# Reading a Nanobody Interface on a DUF6694 Lipoprotein, Swap by Swap

## The two chains and the site

The target is a DUF6694 family lipoprotein from the bacterium Proteus; the sequence used here may be one domain of it.

Target sequence: MKKFLTVAVLSLFLIGCGEAKFKASSTDEIKQSMQLMKEELPAEQFAQLQKAVLKAMFEVGSTKGSDQEKQQLFKDKLDGKTAKEIIEMAEKK

The binder is a nanobody, a single antibody domain that usually grips its target with three loops, CDR1, CDR2 and CDR3.

Starting nanobody: QVQLQESGGGLVQAGGSLRLSCAASGSISDYGIVGWYRQAPGKQREFVAISWDGVGYYAGSVKGRFTISRDNAKNTVYLQMNSLEPEDTAVYYCNVWEDLRNYWGQGTQVTVSA

Predicted starting complex, target first:
Amino acid sequence: MKKFLTVAVLSLFLIGCGEAKFKASSTDEIKQSMQLMKEELPAEQFAQLQKAVLKAMFEVGSTKGSDQEKQQLFKDKLDGKTAKEIIEMAEKK
Amino acid sequence: QVQLQESGGGLVQAGGSLRLSCAASGSISDYGIVGWYRQAPGKQREFVAISWDGVGYYAGSVKGRFTISRDNAKNTVYLQMNSLEPEDTAVYYCNVWEDLRNYWGQGTQVTVSA
Repeated sequence: MKKFLTVAVLSLFLIGCGEAKFKASSTDEIKQSMQLMKEELPAEQFAQLQKAVLKAMFEVGSTKGSDQEKQQLFKDKLDGKTAKEIIEMAEKK
Repeated sequence: QVQLQESGGGLVQAGGSLRLSCAASGSISDYGIVGWYRQAPGKQREFVAISWDGVGYYAGSVKGRFTISRDNAKNTVYLQMNSLEPEDTAVYYCNVWEDLRNYWGQGTQVTVSA
């Protein structure tokens, strides 16, 4: 079965809801989000996304707080955002 | 549940190298966030390196000298430390962040003599 059919199924799911949205509540959801966005993006933009997500992880990890507070901050930064929004967020001052 | 055990610390002369290892005793997702932190005497624990999805991020003071890596088959995280300076003297801690859980090792001492 071709990779095209897998992408087509995912694209049909996403067409109903627009661009893929990042889900930041668990490691499995983060992995799924990155896999979907990797298939949507040119390699250069995907590399920018990877760096942006890792930067967000670093920034959250550098704050004071409990594990739960840090997880909530990470969700606040990324959950529900498109790849473009995440890349642009990382570029802002 | 997940226990982390660091090894590879010791005494080294300035300019030398060490490789730290962090073996996990439980299952860690291959997509988990792994990292190294350090604490010098009288100072707060500080960030050294974090890695996720094949991308690493480093504290400015160690960038270009330290490299974080992981071997998922061995369930182990590494920190290669080159061009060590006396200011790198600290207890080094392995860290894993996965599924709302933050796991820490007990630390390994690195001492860099002038």

Everything below, structures and outcomes alike, is computed; nobody has measured binding here.

The site is mostly helical. Its greasy part includes the target's M34, V53, L54, M57 and F58. Around this lie polar and charged residues, among them T27, K31, Q50, D67 and Q71. In the starting model, the binder's Y31 and I33 (CDR1) and W52 and Y57 (CDR2) lie against the greasy part. D53 (CDR2) hydrogen-bonds to the target's Q50, D99 (CDR3) to T27, and N102 (CDR3) to D67.

Each step below tests one or more swaps on the reference, the best design so far. Try to guess each outcome before reading the solution.

## CDR1 and CDR2 over the greasy patch

Problem: Y57 sits in CDR2. What does Y to R at position 57 do to the starting design?

Solution: The swap is expected to hurt, so the reference stays as it was. Y57 lies against the target's L54 and F58. With R57 the model settles on no clear binding arrangement, so there are no new contacts to read. A likely reason is that a charged side chain suits these two greasy neighbors poorly.

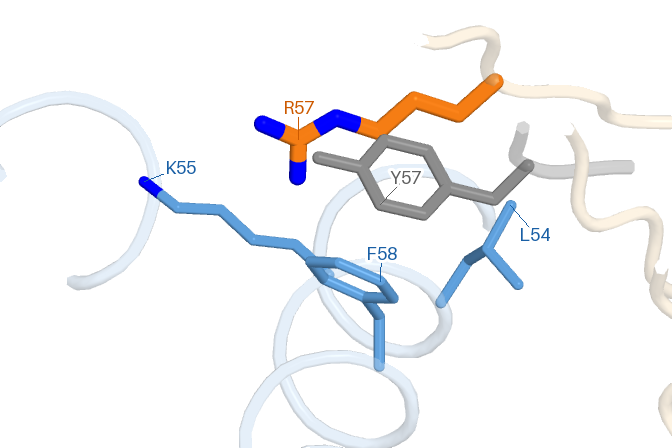
Y57R in close-up, with the old side chain in gray, the new one in orange and the target's L54, K55 and F58 in blue. Only one of the repeated predictions is pictured each time, with dashes for its possible hydrogen bonds; a bond that most other predictions lack is treated as absent in the text.

Problem: Three swaps now come together: S to D at position 29 and Y to R at position 31, both in CDR1, and W to Y at position 52 in CDR2. Is the trio an improvement?

Solution: It ranks worse, and the reference is kept. Beforehand, Y31 covers the target's I30, K31 and M34, W52 covers M34, V53, L54 and M57, and S29 only grazes T27. Afterwards the predicted pose is too uncertain to interpret. R31 would bring a positive charge toward the target's positive K31, which may contribute, but the three swaps cannot be separated.

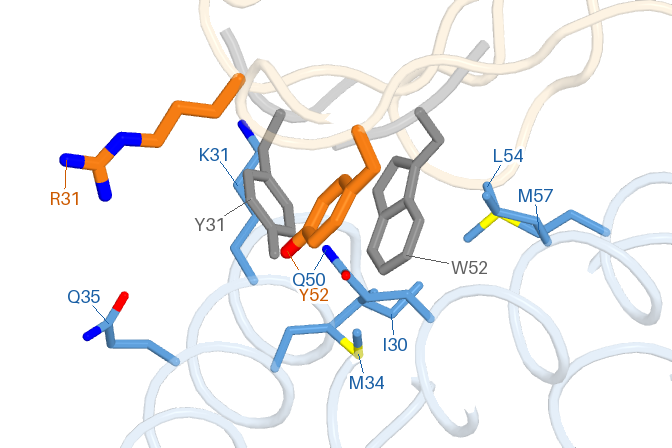
W52Y and Y31R, shown with target residues including I30, K31, M34, L54 and M57.

Problem: I33, in CDR1, faces the target's helices. What happens with I to F at position 33?

Solution: By the model, this design is more likely to bind, and it becomes the new reference. I33 touches the target's M57; F33 touches both M57 and L54. The larger aromatic side chain probably covers more of the greasy surface.

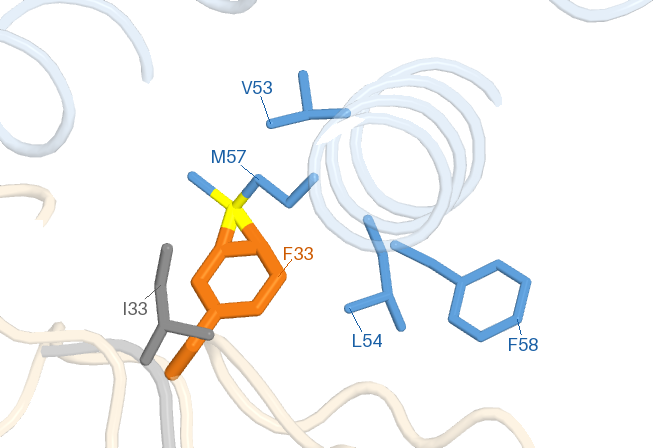
I33F beside the target's V53, L54, M57 and F58.

Problem: Two CDR1 swaps are made on the F33 design: S to D at position 29 and Y to W at position 31. Does a different aromatic ring serve as well at position 31?

Solution: Not in this pairing: predicted affinity decreases, and the swaps are dropped. Y31 had lain against the target's I30, K31 and M34, while W31 merely brushes K31. D29 finds no lasting partner. Elsewhere, W52 loses V53 and the side chain of D99 loses its hydrogen bond to the backbone of T27, although L100 gains S26. The larger ring may fit less well here, but D29 could share the blame.

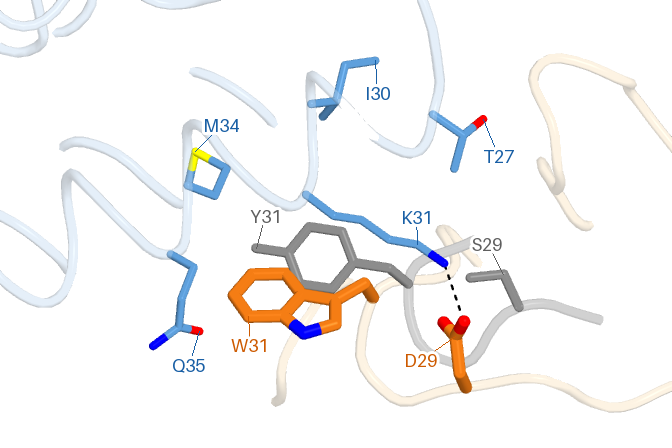
Y31W and S29D near the target's T27, I30, K31, M34 and Q35.

## CDR1 and CDR3 together

Problem: The next step joins Y to L at position 31 and F to Y at position 33, in CDR1, with L to I at position 100, in CDR3. How does the set fare?

Solution: It is predicted to be strongly harmful, and the reference does not change. Before the swaps, Y31 covers the target's I30, K31 and M34, F33 covers L54 and M57, and L100 touches S25 and Q71. Afterwards no dependable pose remains. The step removes an aromatic ring at 31 and adds a polar group at 33, either of which might matter, but the result belongs to the set.

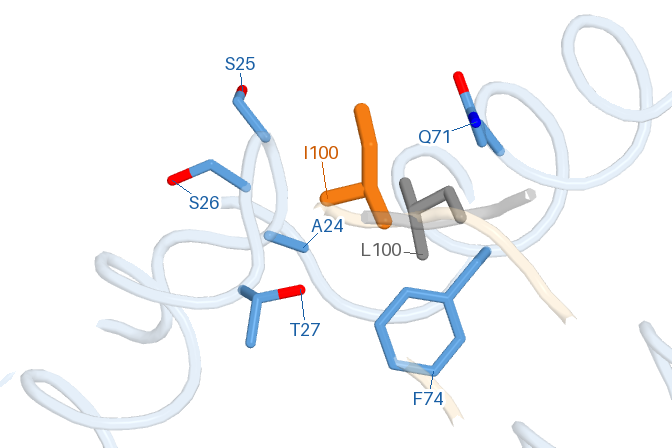
L100I with nearby target residues including S25, S26, Q71 and F74.

Problem: L100 is now tested alone, with L to G at position 100 in CDR3. Can the loop do without this side chain?

Solution: It can, and the swap is expected to help by a large margin, so G100 enters the reference. L100 had rested on the target's S25 and Q71, both polar; G100 just grazes D67 and Q71. Meanwhile the binder's W97 gains contact with D67. Perhaps a greasy side chain earned little against polar neighbors, and its removal lets W97 settle closer.

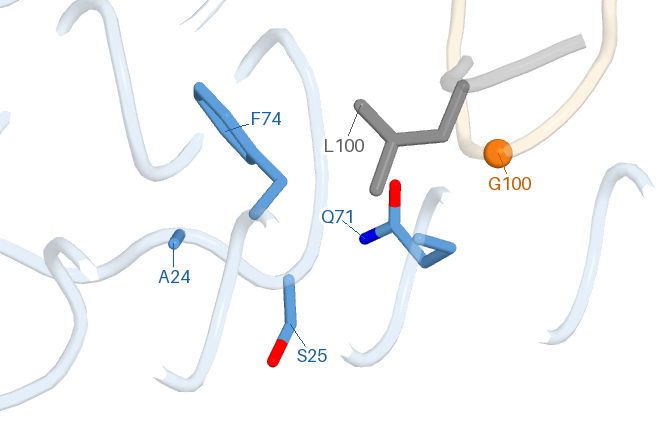
L100G with the target's A24, S25, Q71 and F74.

## CDR2 around Q50, and its neighbor CDR1

Problem: V55 is a CDR2 residue. What does V to L at position 55, a slightly longer greasy side chain, change?

Solution: Almost nothing overall: the design ranks about level with the reference, which stays. V55 touches the target's Q50 and L54, and L55 touches Q50 and K51 instead. D53 loses its backbone hydrogen bond to Q50, and W97 trades D67 for F74. These gains and losses seem to offset one another.

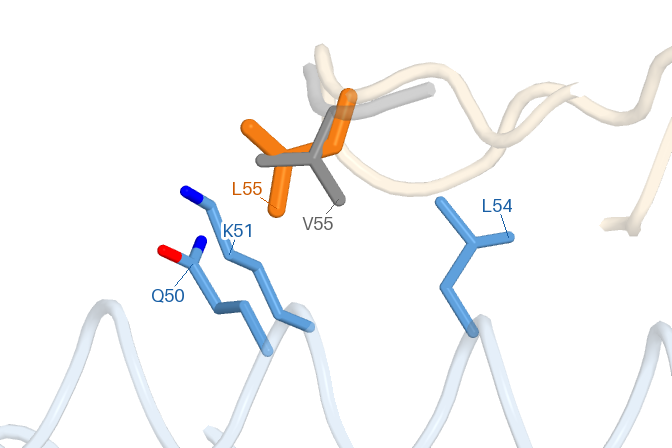
V55L beside the target's Q50, K51 and L54.

Problem: D53, in CDR2, makes two hydrogen bonds to the target's Q50, one from its backbone and one from its side chain. Does D to N at position 53 preserve their value?

Solution: The bonds survive, yet the design ranks worse and is not adopted. N53 makes both hydrogen bonds to Q50, so the local contacts do not explain the result. The losses lie elsewhere: Y37 no longer hydrogen-bonds to the backbone of the target's G61, F47 leaves G61, and I50 leaves F58.

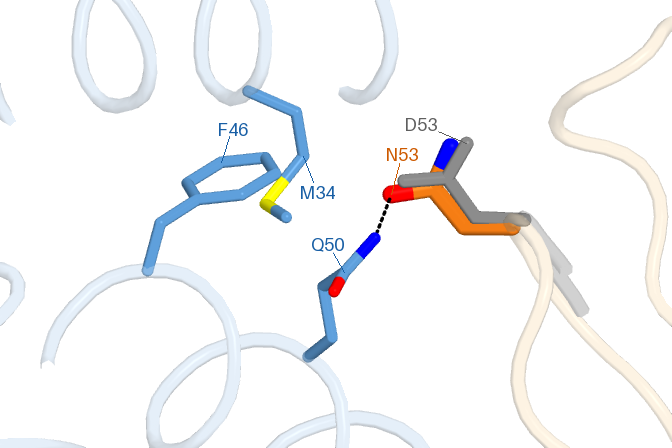
D53N with the target's M34, F46 and Q50.

Problem: The same CDR2 position now takes D to P at position 53. What follows from a side chain that cannot hydrogen-bond?

Solution: The swap is predicted to be harmless, with no real gain, and D53 remains in the reference. P53 keeps the backbone hydrogen bond to the target's Q50 but loses the side-chain one. Y31 also leaves I30, and Y37 and F47 lose their contacts with G61, while E98 gains T27. The side-chain bond to Q50 therefore seems dispensable.

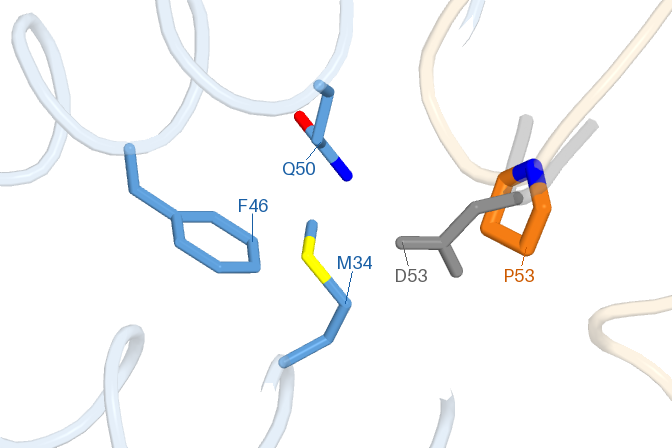
D53P with the target's M34, F46 and Q50.

Problem: Two glycines are replaced at once: G to L at position 32 in CDR1 and G to T at position 56 in CDR2. Do the added side chains help?

Solution: Together they do: predicted affinity increases, and L32 and T56 both join the reference. L32 grazes the target's T27 much as G32 did. T56, where G56 only grazed L54, now makes a backbone hydrogen bond to K51. There are costs, as Y31 leaves I30 and M34 and F33 leaves V53. The new bond is a plausible source of the gain, but neither swap was tested alone.

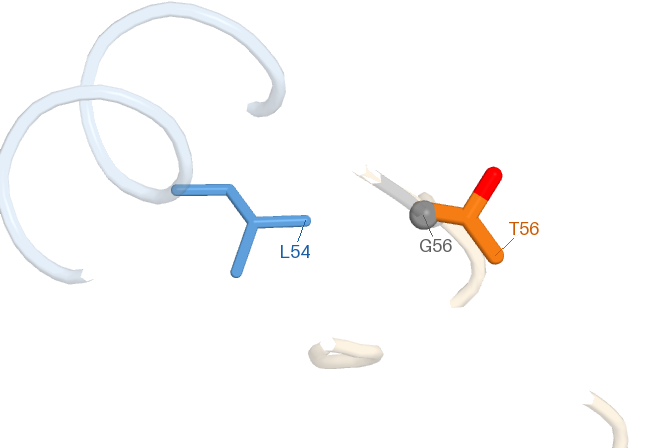
G56T beside the target's L54.

## All three loops, from T27 to D67

Problem: This step combines Y to F at position 31 and F to P at position 33, in CDR1, with D to R at position 53, in CDR2. Can the interface absorb all three?

Solution: The design is far less likely to bind, by the model, and is set aside. In the reference, Y31 touches the target's K31, F33 covers L54, M57 and F74, and D53 bonds to Q50. The swapped design yields no trustworthy pose. Losing the aromatic ring at 33 is a reasonable suspect, though the combination hides each swap's share.

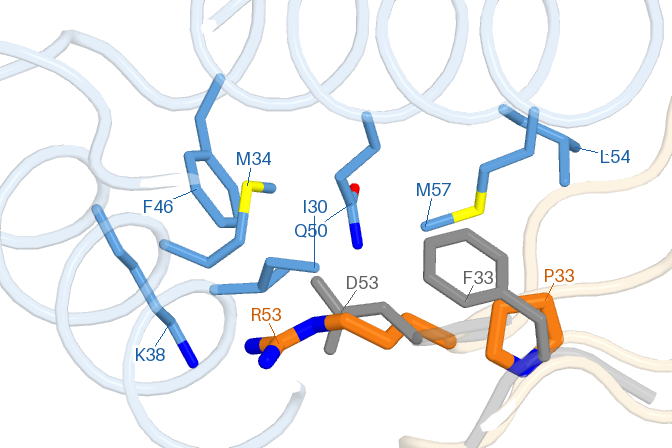
D53R and F33P with target residues including M34, Q50, L54 and M57.

Problem: Position 100 in CDR3 returns to its original residue, G to L, now on the improved reference. Does L100 fare any better in this setting?

Solution: No, it is expected to hurt, and G100 stays. L100 gains plenty, touching the target's S25, Q71, F74 and K75 and adding a backbone hydrogen bond to Q71. But W97 loses D67, and N102 loses its backbone hydrogen bond to D67. The likely lesson is that bulk at 100 costs more around D67 than it brings in.

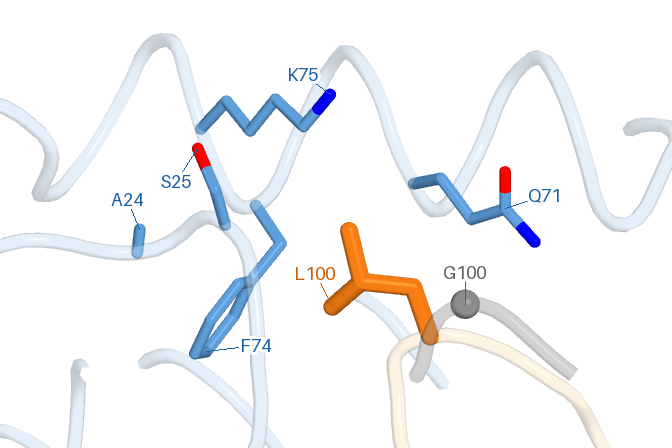
G100L with the target's A24, S25, Q71, F74 and K75.

Problem: One swap is made in each loop: L to Y at position 32 in CDR1, D to V at position 53 in CDR2 and N to S at position 102 in CDR3. What is their joint effect?

Solution: The design ranks better, and Y32, V53 and S102 are all carried forward. Y32 now lies against the target's T27, which L32 only grazed. V53 gives up both hydrogen bonds to Q50 but rests against it. S102 keeps its backbone and side-chain hydrogen bonds to D67 with a smaller side chain, and Y31 regains M34. The firmer contact at T27 may help, but credit belongs to the trio.

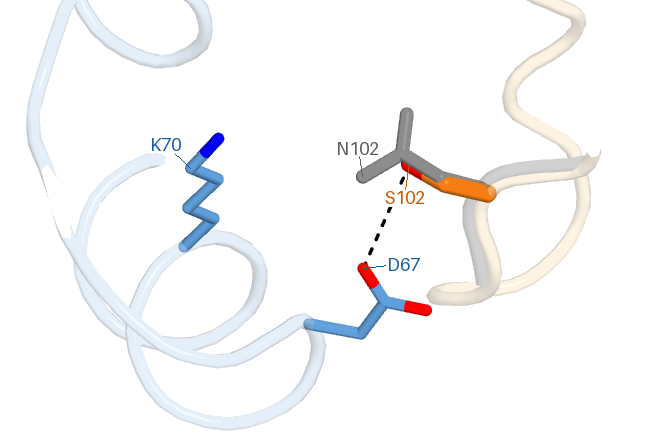
N102S beside the target's D67 and K70.

## The rim and the aromatic residues

Problem: A59 lies at the edge of CDR2. Does A to M at position 59 reach anything useful?

Solution: It makes no clear difference, so A59 stays. Both A59 and M59 only graze the target's F58. The longer side chain apparently finds no new surface to cover.

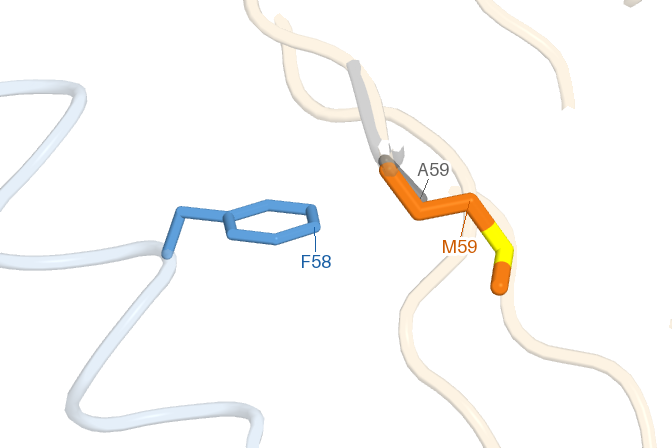
A59M beside the target's F58.

Problem: Three swaps arrive together: Y to D at position 31 in CDR1, and W to L at position 97 and D to L at position 99 in CDR3. D31 could pair with a positive charge; is that enough?

Solution: It is not, as predicted affinity drops sharply and the reference is retained. D31 does form a salt bridge with the target's K31, but contact with M34 goes. W97 had covered M57, D67, K70 and Q71, and L97 keeps only M57. D99 had hydrogen-bonded to T27 through its side chain; L99 instead touches S26, T27 and I30. The lost aromatic cover and hydrogen bonds probably outweigh the salt bridge, with no single swap to blame.

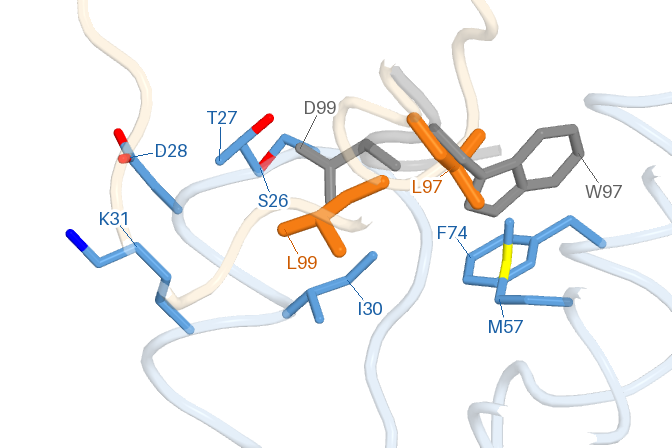
D99L and W97L, with the old binder laid onto the new pose, near target residues including T27, I30, K31 and M57.

Problem: R101, in CDR3, is positively charged. Does it matter if R to K at position 101 keeps the charge but changes the shape?

Solution: Hardly at all; the design ranks about the same and R101 stays. Either residue only grazes the target's D67, and D99 gains a contact with S26. The shared positive charge fits the even result.

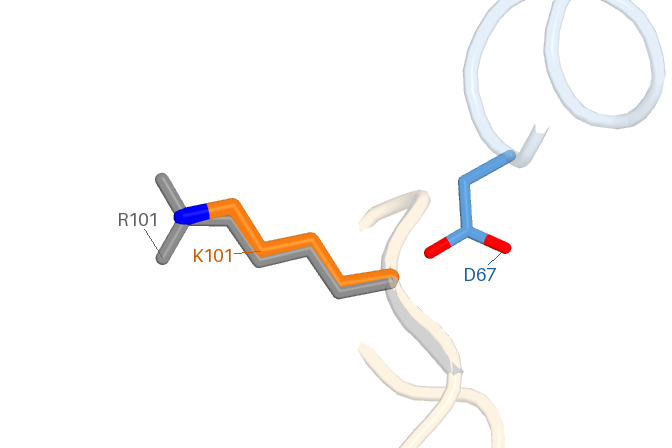
R101K beside the target's D67.

Problem: Both tryptophans at the interface change: W to I at position 52 in CDR2 and W to Y at position 97 in CDR3. Can smaller side chains stand in?

Solution: The pair is predicted to be severely harmful, and both tryptophans are kept. W52 spans the target's I30, M34, Q50, V53 and L54, while W97 spans M57, D67, K70 and Q71. With both replaced, the model no longer places the binder with any certainty. Smaller side chains probably cover too little, though the two effects cannot be told apart.

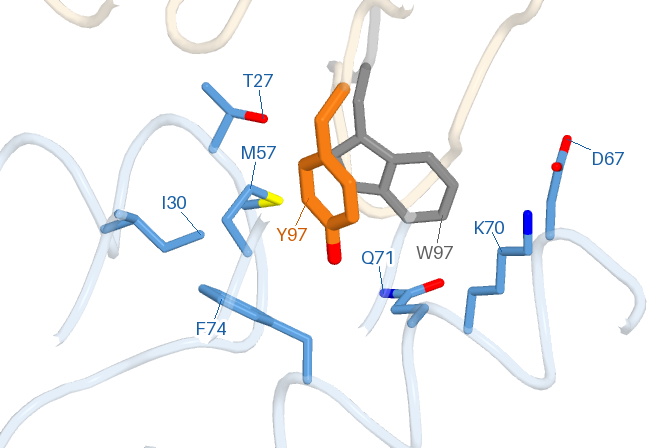
W97Y with target residues including M57, D67, K70 and Q71.

Problem: Position 31 in CDR1 now changes on its own, Y to Q. Is a polar, non-aromatic side chain acceptable?

Solution: Far from it: the design ranks much worse, and Y31 remains. Q31 still touches the target's K31 but loses M34, and W97 loses D67. Glutamine has no aromatic ring to lay over greasy M34, which may be what the site misses.

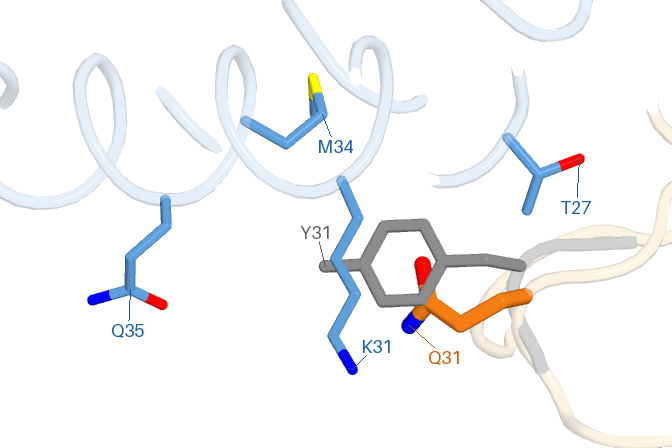
Y31Q with the target's T27, K31, M34 and Q35.

Problem: The next set is W to F at position 52 and T to S at position 56, both in CDR2, with S to N at position 102 in CDR3. These are modest changes; is the effect modest too?

Solution: No, the set is expected to hurt badly, and the reference stands. F52 keeps the target's I30, M34, V53 and L54 but loses Q50. S56 lacks the backbone hydrogen bond to K51 that T56 had. N102 keeps both bonds to D67. Y37 loses G61 and Q44 loses K64, despite small gains by F33, V53 and D99. The smaller ring at 52 and the lost bond at 56 are both suspects.

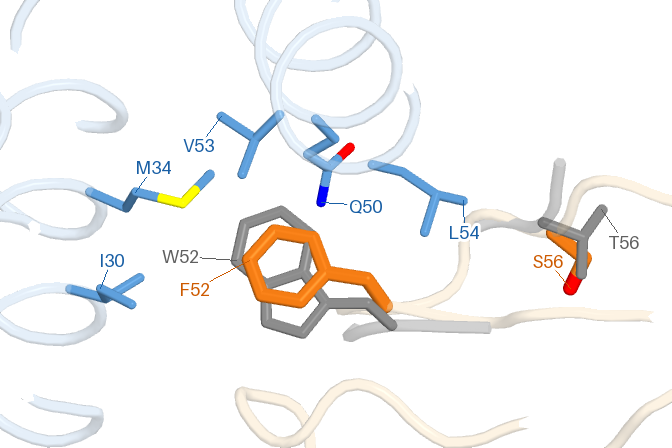
W52F and T56S with the target's I30, M34, Q50, V53 and L54.

## The complete design

The last reference is the overall best, predicted to be far better than the start. It carries Y32, F33, V53, T56, G100 and S102.

Final nanobody: QVQLQESGGGLVQAGGSLRLSCAASGSISDYYFVGWYRQAPGKQREFVAISWVGVTYYAGSVKGRFTISRDNAKNTVYLQMNSLEPEDTAVYYCNVWEDGRSYWGQGTQVTVSA

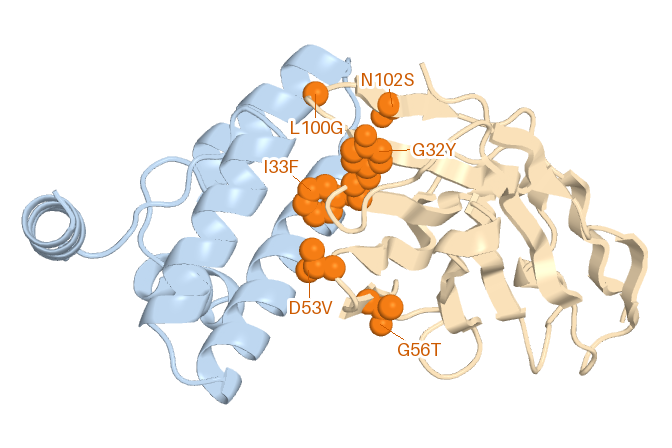
The whole complex, with the target in pale blue, the binder in pale orange and the side chains that differ from the start as orange spheres.

## What this target wants from a binder

The predictions favor aromatic side chains over the greasy patch. F33 is the best-supported choice, since it helped alone. Y31 also looks important: Q alone was strongly unfavorable, and every other replacement failed in company. W52 and W97 were never beaten, but their replacements were always tested in combinations. Y57 is best left greasy and aromatic rather than charged.

Around the patch, the needs are smaller and more specific. Position 100 favors glycine, with leucine disfavored in both direct comparisons. Position 102 suits a small polar residue that bonds to the target's D67, although N does so too. D99, bonding to T27, seems worth keeping. T56, with its backbone bond to K51, and Y32, against T27, came in winning sets, so their own shares are unknown. Position 53 tolerates P and accepts V in a winning set, so a side-chain hydrogen bond to Q50 is not essential. Positions 55, 59 and 101 offered little to gain from the swaps tried.

What to avoid is charge against L54 and F58, bulk at position 100, and trading broad aromatic cover for a single salt bridge or hydrogen bond. More contacts do not always mean a better predicted binder.